# Substitutions in a minibinder against amicyanin

The target is bacterial amicyanin: MVRYSIVLLAALAGAVATPVASRPVAAQAAAAAPMVHISNFTFGPQVLKVKVGQTVTWVNDDDIPHTVVSGTNLFKSKVLDTGDRFSFTFTRAGAYGYFCSLHPHMTGKVLVSA

The starting minibinder is: MSKKKKKGKKKLSKKLKKKIEKYQDYFEEAMEEYDRFKSAEEFRDFMEKLMKEKGVFDEDFTEEEKEDMLDIYERMYERYKKANS

Co-folded model of the target and the binder:
């Protein structure tokens, strides 16, 4: 009883009460590869935050073809079939709206900070 | 019935992808019409008639490409109905 109720085991096998504050390293590594998944007529995440110089990759997980087209023509993918990918590297801070040109109500945004 | 029943994850040809892009405005027109129909088959038949009447399928489409395009429209309709049920 006592040995499990305290979570003084911040470093322990991280049973049920692992002090998750000591875990963010793995999450940081995962966040180093920004991706947008296209599924069910949705860009996920719909709003993605990245830093200047980062490359964003879109992957089509739908069985419907999609595109990624910026509202200002800064980037425009070809038609993406299931499993196809599109990548773009953001070199300037700003808010970049985009949509699927086959399904124009499908919208997303990349927020790029310095 | 038709052999397309088993294809599942058929990869679209490069030529068909270019035609999809060329005629991309019909995808938006399709979405505007979804509520008129009660089944994916009715919607598919509507789109086939539309694409023929607009002369799209009179271009350099093979029969397989026509079927693949109509399969896409049918799947779009099915996904719309599922998401809005």
């Amino acid at each position: 009883m006592v040995r499990y109720s305290i979570v003084l085991l911040a470093a322990l096998a991280g049973a049920v009460a692992t002090p998750v504050a000591s875990r963010p390293v793995a999450a940081q590594a995962a966040a180093a590869a920004p991706m947008v998944h296209i599924s069910n007529f949705t860009f996920g995440p719909q709003v993605l935050k990245v830093k200047v110089g980062q490359t964003v990759t879109w992957v089509n997980d739908d069985d419907i073809p999609h595109t990624v087209v910026s509202g200002t023509n800064l980037f425009k993918s070809k038609v993406l079939d299931t499993g196809d990918r599109f990548s773009f590297t953001f070199t300037r801070a700003g808010a970049y709206g985009y949509f699927c040109s086959l399904h124009p109500h499908m919208t997303g945004k990349v927020l790029v900070s310095a | 019935m038709s052999k397309k029943k088993k294809k599942g994850k058929k990869k679209l040809s490069k030529k068909l992808k270019k035609k999809i892009e060329k005629y991309q405005d019909y995808f938006e027109e399709a979405m505007e019409e979804y509520d008129r129909f009660k089944s994916a088959e009715e919607f598919r038949d509507f789109m086939e008639k539309l694409m023929k009447e607009k002369g799209v399928f009179d271009e350099d489409f093979t029969e397989e490409e026509k079927e693949d395009m109509l399969d896409i429209y049918e799947r779009m309709y099915e996904r719309y109905k599922k998401a809005n049920s």

All structures and binding outcomes described here are computed predictions, not measurements.

## Helix 1 and its flanking loops

Binder K11 and E21 form salt bridges with target D84 and K76, respectively. Is K11W+E21D an improvement over the starting design?

No, it is predicted to be a large step backward. W11 rests on target D81 and T82, while D21 lies against target K78 and hydrogen-bonds to the backbone of target V79. Losing both bridges is the likely cost: tryptophan has no charge, and aspartate has less reach than glutamate. The starting design remains the parent sequence, which changes only when a candidate beats it.

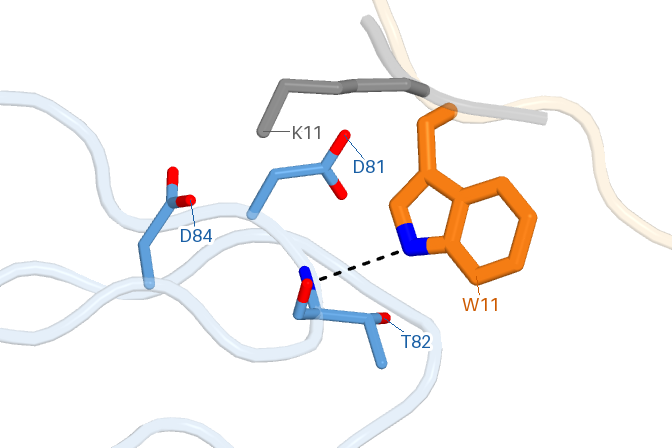
K11W beside target D81, T82 and D84, with the old side chain gray, the new one orange and target residues blue. In every panel, a dashed line is a polar contact in that particular model; the text follows the consensus of the predictions, so the two can differ.

Binder Q24 hydrogen-bonds to target S101, and binder I72 sits against target P65. Does Q24K+I72P improve recognition of the target?

No, predicted recognition worsens sharply, and no reliable binding position emerges. Proline lacks the backbone hydrogen that a helix needs and may distort helix 4, though replacing Q24 could also contribute.

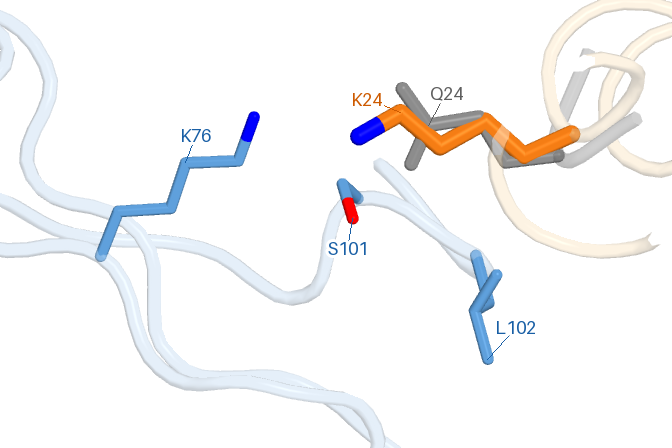
Q24K laid onto the parent's pose, near target K76, S101 and L102.

Binder Q24 bonds to target S101, E28 touches target P104, and Y34 has no steady partner. Binder R79 engages target N40, F41, D62 and D63. Does Q24S+E28Q+Y34R+R79K reduce affinity?

Yes, predicted affinity falls greatly. Q28 bonds to the backbone of target S101 and K79 keeps the salt bridges to target D62 and D63, but R34 only grazes target H105. Serine seems too short to preserve the hydrogen bond at position 24, one possible cause among these changes.

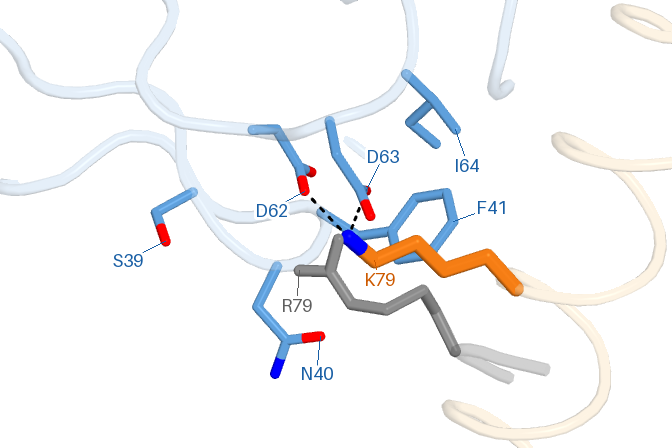
R79K among target N40, F41, D62, D63 and I64.

## The rim of the interface

Binder E28 lies against target P104, while A83, near the end of helix 4, makes no lasting contact. Could E28Q+A83V be a favourable change for binding?

Yes, it is predicted to be favourable, and this candidate becomes the parent sequence. Q28 stays on target P104, and the larger V83 reaches target N40. That added packing may help, as may removing the charge at position 28, but the two effects cannot be separated.

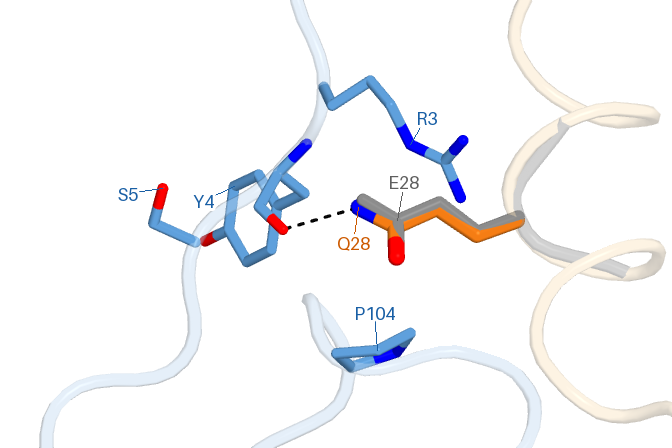
E28Q near target P104, R3, Y4 and S5, with the old binder laid onto the new pose.

Binder L12 nestles against target P65 and D81, bonding to the latter through its backbone, while binder E32 has no steady contact. Does L12H+E32N outperform the parent sequence?

No, it is predicted to underperform badly. H12 adds a hydrogen bond to target D81 but leaves target P65, and N32 finds no partner. The bridge from binder E21 to target K76 also disappears. An extra polar bond probably cannot replace leucine's nonpolar fit against the proline ring.

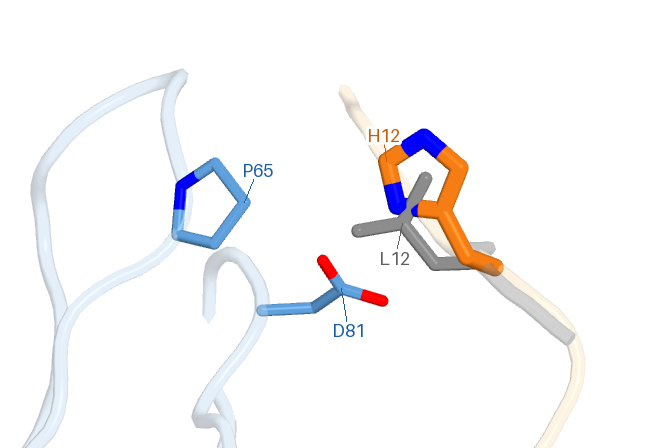
L12H beside target P65 and D81.

Binder K11 pairs with target D84, and F27 rests on target L102. Is K11Y+F27L an improvement over the parent sequence?

No, the prediction is a step backward. L27 still touches target L102, but Y11 lies on target T82 without a salt bridge, and binder E21 loses its bridge too. These losses may outweigh a new pairing of binder K9 with target D81.

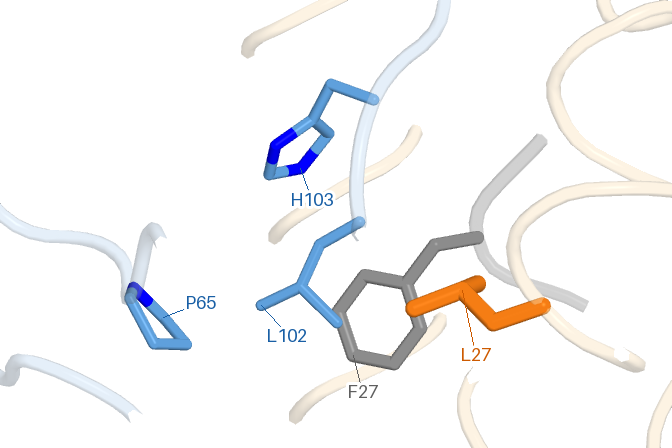
F27L near target P65, L102 and H103.

Binder E21, Q24 and V83 contact target K76, S101 and N40, respectively, while binder M69 has no steady contact. Does E21Y+Q24F+M69F+V83A improve recognition?

No, modelled recognition is far worse, and the binder cannot be placed with confidence. Aromatic rings replace a salt-bridging and a hydrogen-bonding side chain, which plausibly spoils the polar match along helix 1.

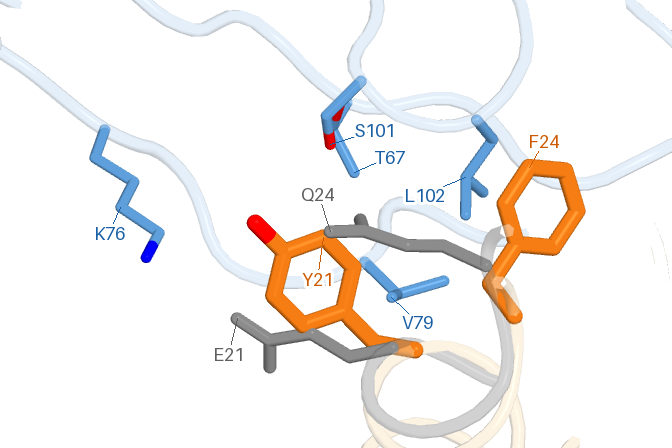
E21Y and Q24F near target K76, V79, S101 and L102.

Binder L12 touches target P65 and D81, and binder F27 touches target L102. Neither E29 nor R36 steadily engages the target. Does L12I+F27K+E29D+R36E reduce affinity?

Yes, affinity is expected to drop steeply. I12 preserves leucine's contacts, whereas K27 scarcely reaches target L102, and D29 and E36 remain unengaged. A charge beside a nonpolar patch is a reasonable suspect, along with the loss of binder E21's bridge.

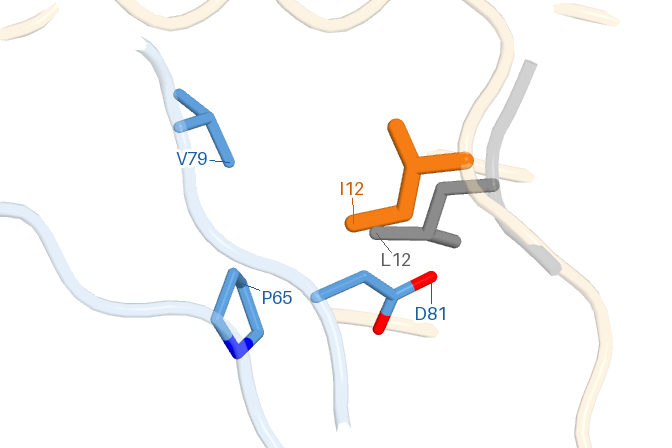
L12I beside target P65, V79 and D81.

## Helix 4 and the contacts beside it

Binder K11 bridges to target D84, and V83 leans on target N40. Would K11R+V83G be favourable for binding?

No, it is predicted to be unfavourable. R11 keeps the bridge, adds another to target D81 and bonds to the backbone of target T82, but G83 loses contact. Glycine offers no side chain for packing and tends to loosen helices, which may outweigh arginine's additions.

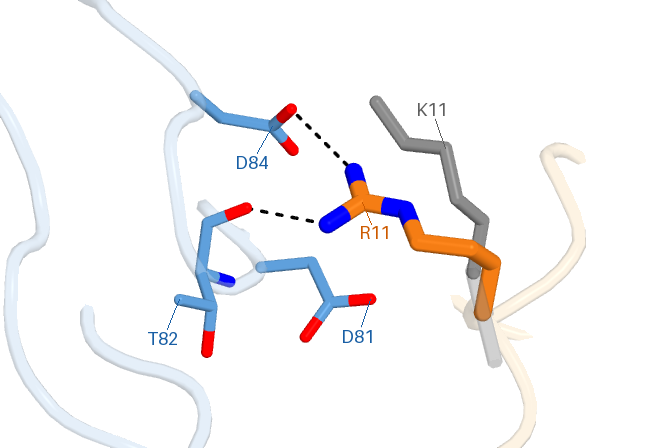
K11R beside target D81, T82 and D84.

Binder K17 touches target V79 and bridges to target D84, while binder R79 bridges to target D62 and D63. Binder V83 meets target N40, and E32 has no steady partner. Does K17F+E32K+R79A+V83I outperform the parent sequence?

No, its predicted binding is much poorer, with no dependable pose. Removing positive charges opposite two separate acidic patches is the likeliest explanation.

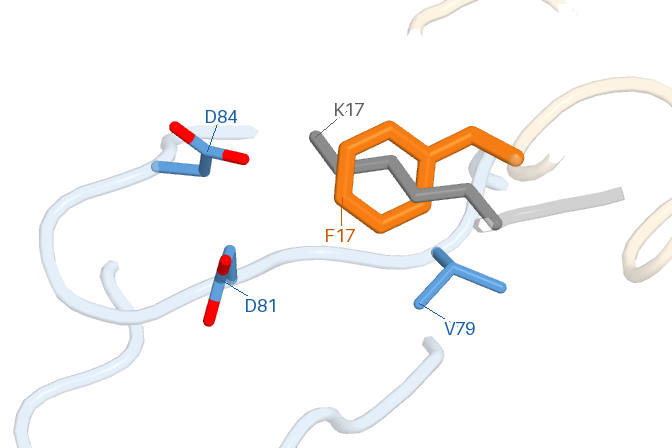
K17F near target V79, D81 and D84.

Binder F27 lies on target L102, and V83 on target N40. Is F27N+V83I an improvement over the parent sequence?

No, computed binding takes a step backward. Both new residues keep those partners, although binder M31 leaves target H103. The contacts explain little here, but a small, polar asparagine may cover leucine less well than an aromatic ring does.

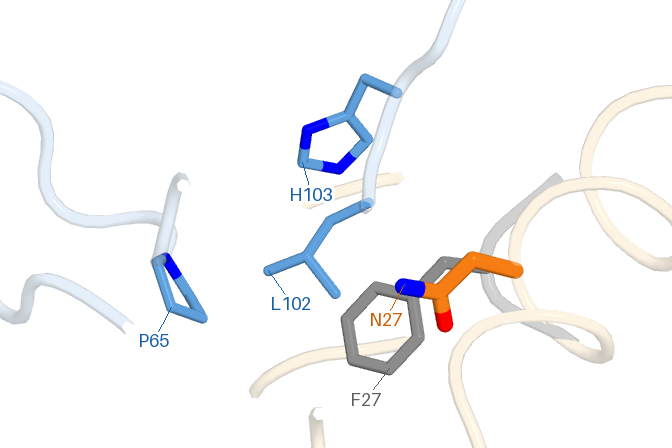
F27N near target P65, L102 and H103.

Binder R75 lies along target D63 and hydrogen-bonds to its backbone, while V83 touches target N40. Does R75V+V83A improve recognition?

No, predicted recognition worsens. The binder shifts, with V75 just brushing target I64, A83 meeting target F41 and E21 losing its bridge. Valine's side chain cannot donate a hydrogen bond, so helix 4 may have lost a link that positions it.

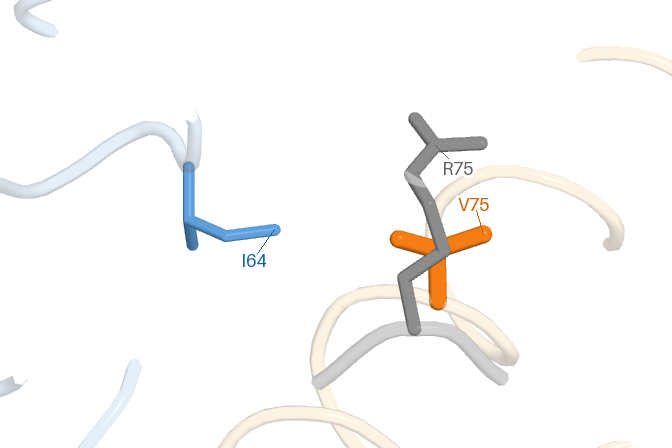
R75V near target I64, with the old binder laid onto the new pose.

Binder I20 contacts target V79 and L102, and binder I72 contacts target P65. Binder K10 only skims target D81, and E32 is unengaged. Does K10E+I20L+E32L+I72A reduce affinity?

Yes, predicted affinity decreases. L20 keeps target V79 but loses target L102, and neither E10 nor A72 holds a contact. Although L32 reaches target P104, thinner packing over the target's central nonpolar patch probably matters more.

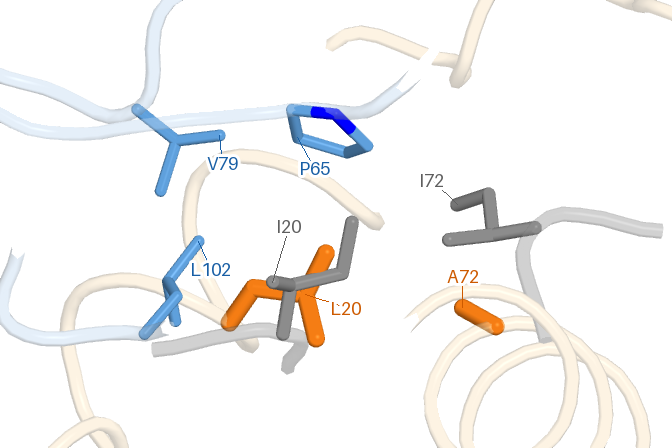
I20L and I72A near target P65, V79 and L102.

## The target's acidic loops and their nonpolar neighbours

Binder K11 pairs with target D84, L12 touches target P65 and D81, and R75 bonds to the backbone of target D63. Binder E29 has no steady partner. Is K11P+L12H+E29D+R75K a favourable change?

No, it is predicted to be strongly unfavourable. In a shifted pose, K75 gains a salt bridge to target D63, but P11 has none and H12 again misses target P65. Binder F27 also leaves target L102. A weakened hold by the loop before helix 1 may be responsible.

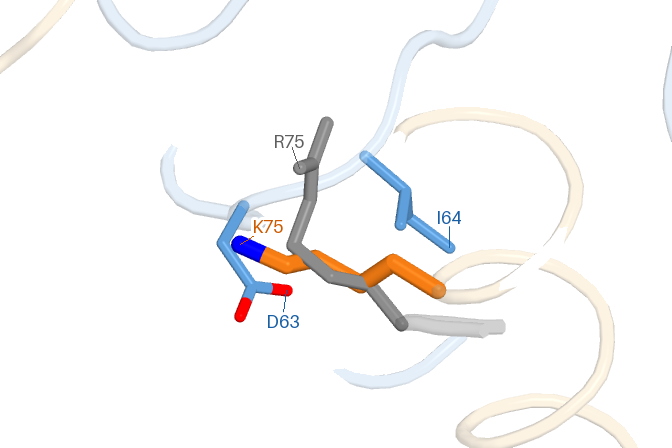
R75K beside target D63 and I64.

Binder K17 and E21 bridge to target D84 and K76, respectively. Binder Q28 touches target P104, and R75 bonds to target D63. Does K17R+E21R+Q28G+R75K outperform the parent sequence?

No, it is expected to fall far short. R17 and K75 preserve their predecessors' contacts, but R21, despite bonding to the backbone of target S77, puts a positive charge near target K76. G28 hardly reaches the target. Charge repulsion and a more flexible helix 1 are both plausible causes.

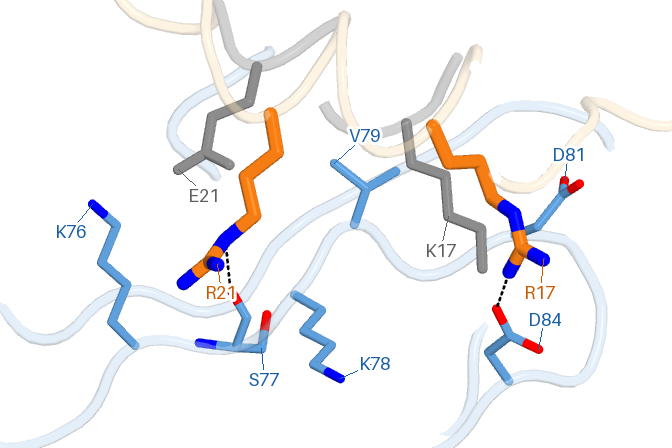
E21R and K17R near target K76, S77, K78, V79 and D84.

Binder F27 and Q28 rest on target L102 and P104, respectively, while binder K14 has no steady contact. Binder R79 engages target N40, F41, D62, D63 and I64. Is K14E+F27Y+Q28R+R79K an improvement over the parent sequence?

Yes, predicted binding improves, and this candidate becomes the parent sequence. Y27 keeps target L102 and hydrogen-bonds to target H103. R28 bonds to the backbone of target S101 while lying across target L102 and P104. K79 retains arginine's partners, and E14 stays unengaged. Adding hydrogen bonds without giving up packing probably helps, though no single substitution can take the credit.

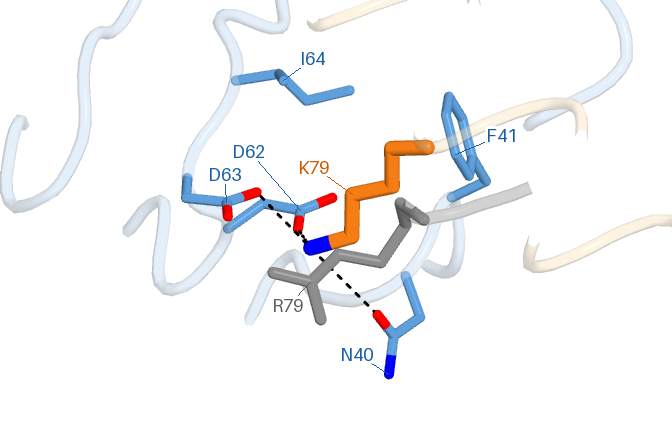
R79K among target N40, F41, D62, D63 and I64.

Binder L12 sits against target P65 and D81, and binder M76 against target I64 and P65. Does L12K+M76T improve recognition?

No, predicted recognition deteriorates greatly, and no trustworthy pose results. Both substitutions bring more polar side chains to the area around target P65, which likely undermines its nonpolar packing. Neither is kept.

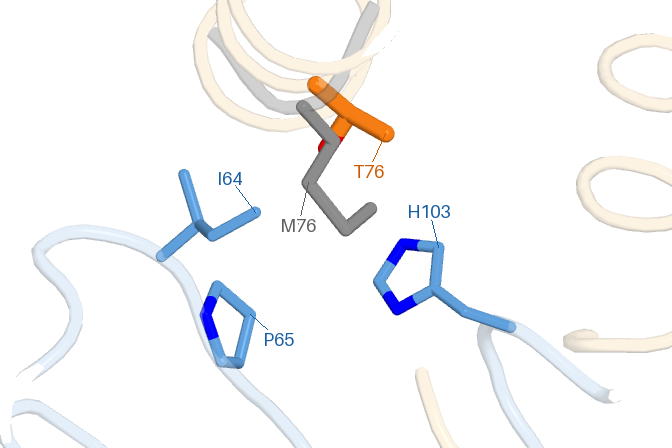
M76T laid onto the parent's pose, near target I64, P65 and H103.

## The whole interface

The best design carries K14E+F27Y+E28R+R79K+A83V relative to the start, and is predicted to bind far better, with a confidently modelled interface.

Its sequence is: MSKKKKKGKKKLSEKLKKKIEKYQDYYREAMEEYDRFKSAEEFRDFMEKLMKEKGVFDEDFTEEEKEDMLDIYERMYEKYKKVNS

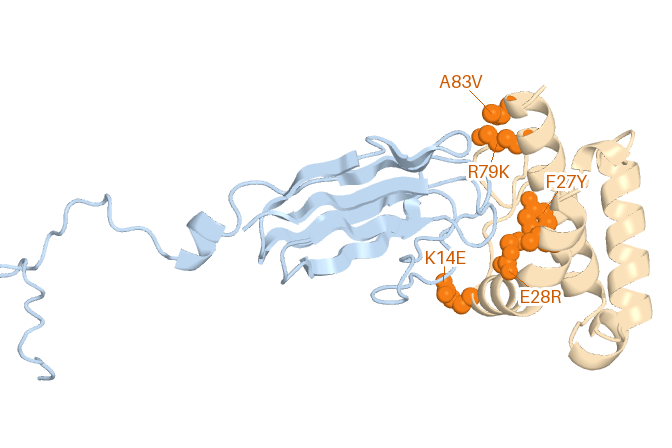
The final complex, with the target pale blue, the binder pale orange and side chains that differ from the start as orange spheres.

The predictions favour a nonpolar centre, with binder L12, I20, I72 and M76 covering target I64, P65, V79 and L102. Around it they favour complementary charges: binder K11 and K17 facing target D84, binder E21 facing target K76, and lysine or arginine at binder position 79 facing target D62 and D63.

Along the target loop from S101 to P104, the favoured side chains are long or aromatic and can hydrogen-bond, as binder Q24, Y27 and R28 do. On helix 4, binder R75 holds the backbone of target D63, while binder Y80 and V83 cover target F41.

Because every candidate combines substitutions, these preferences remain inferences. The predictions argue against proline or glycine in the contacting helices, polar or smaller residues in the nonpolar centre, and a positive charge opposite target K76. They favour adding new contacts while keeping the existing packing and salt bridges.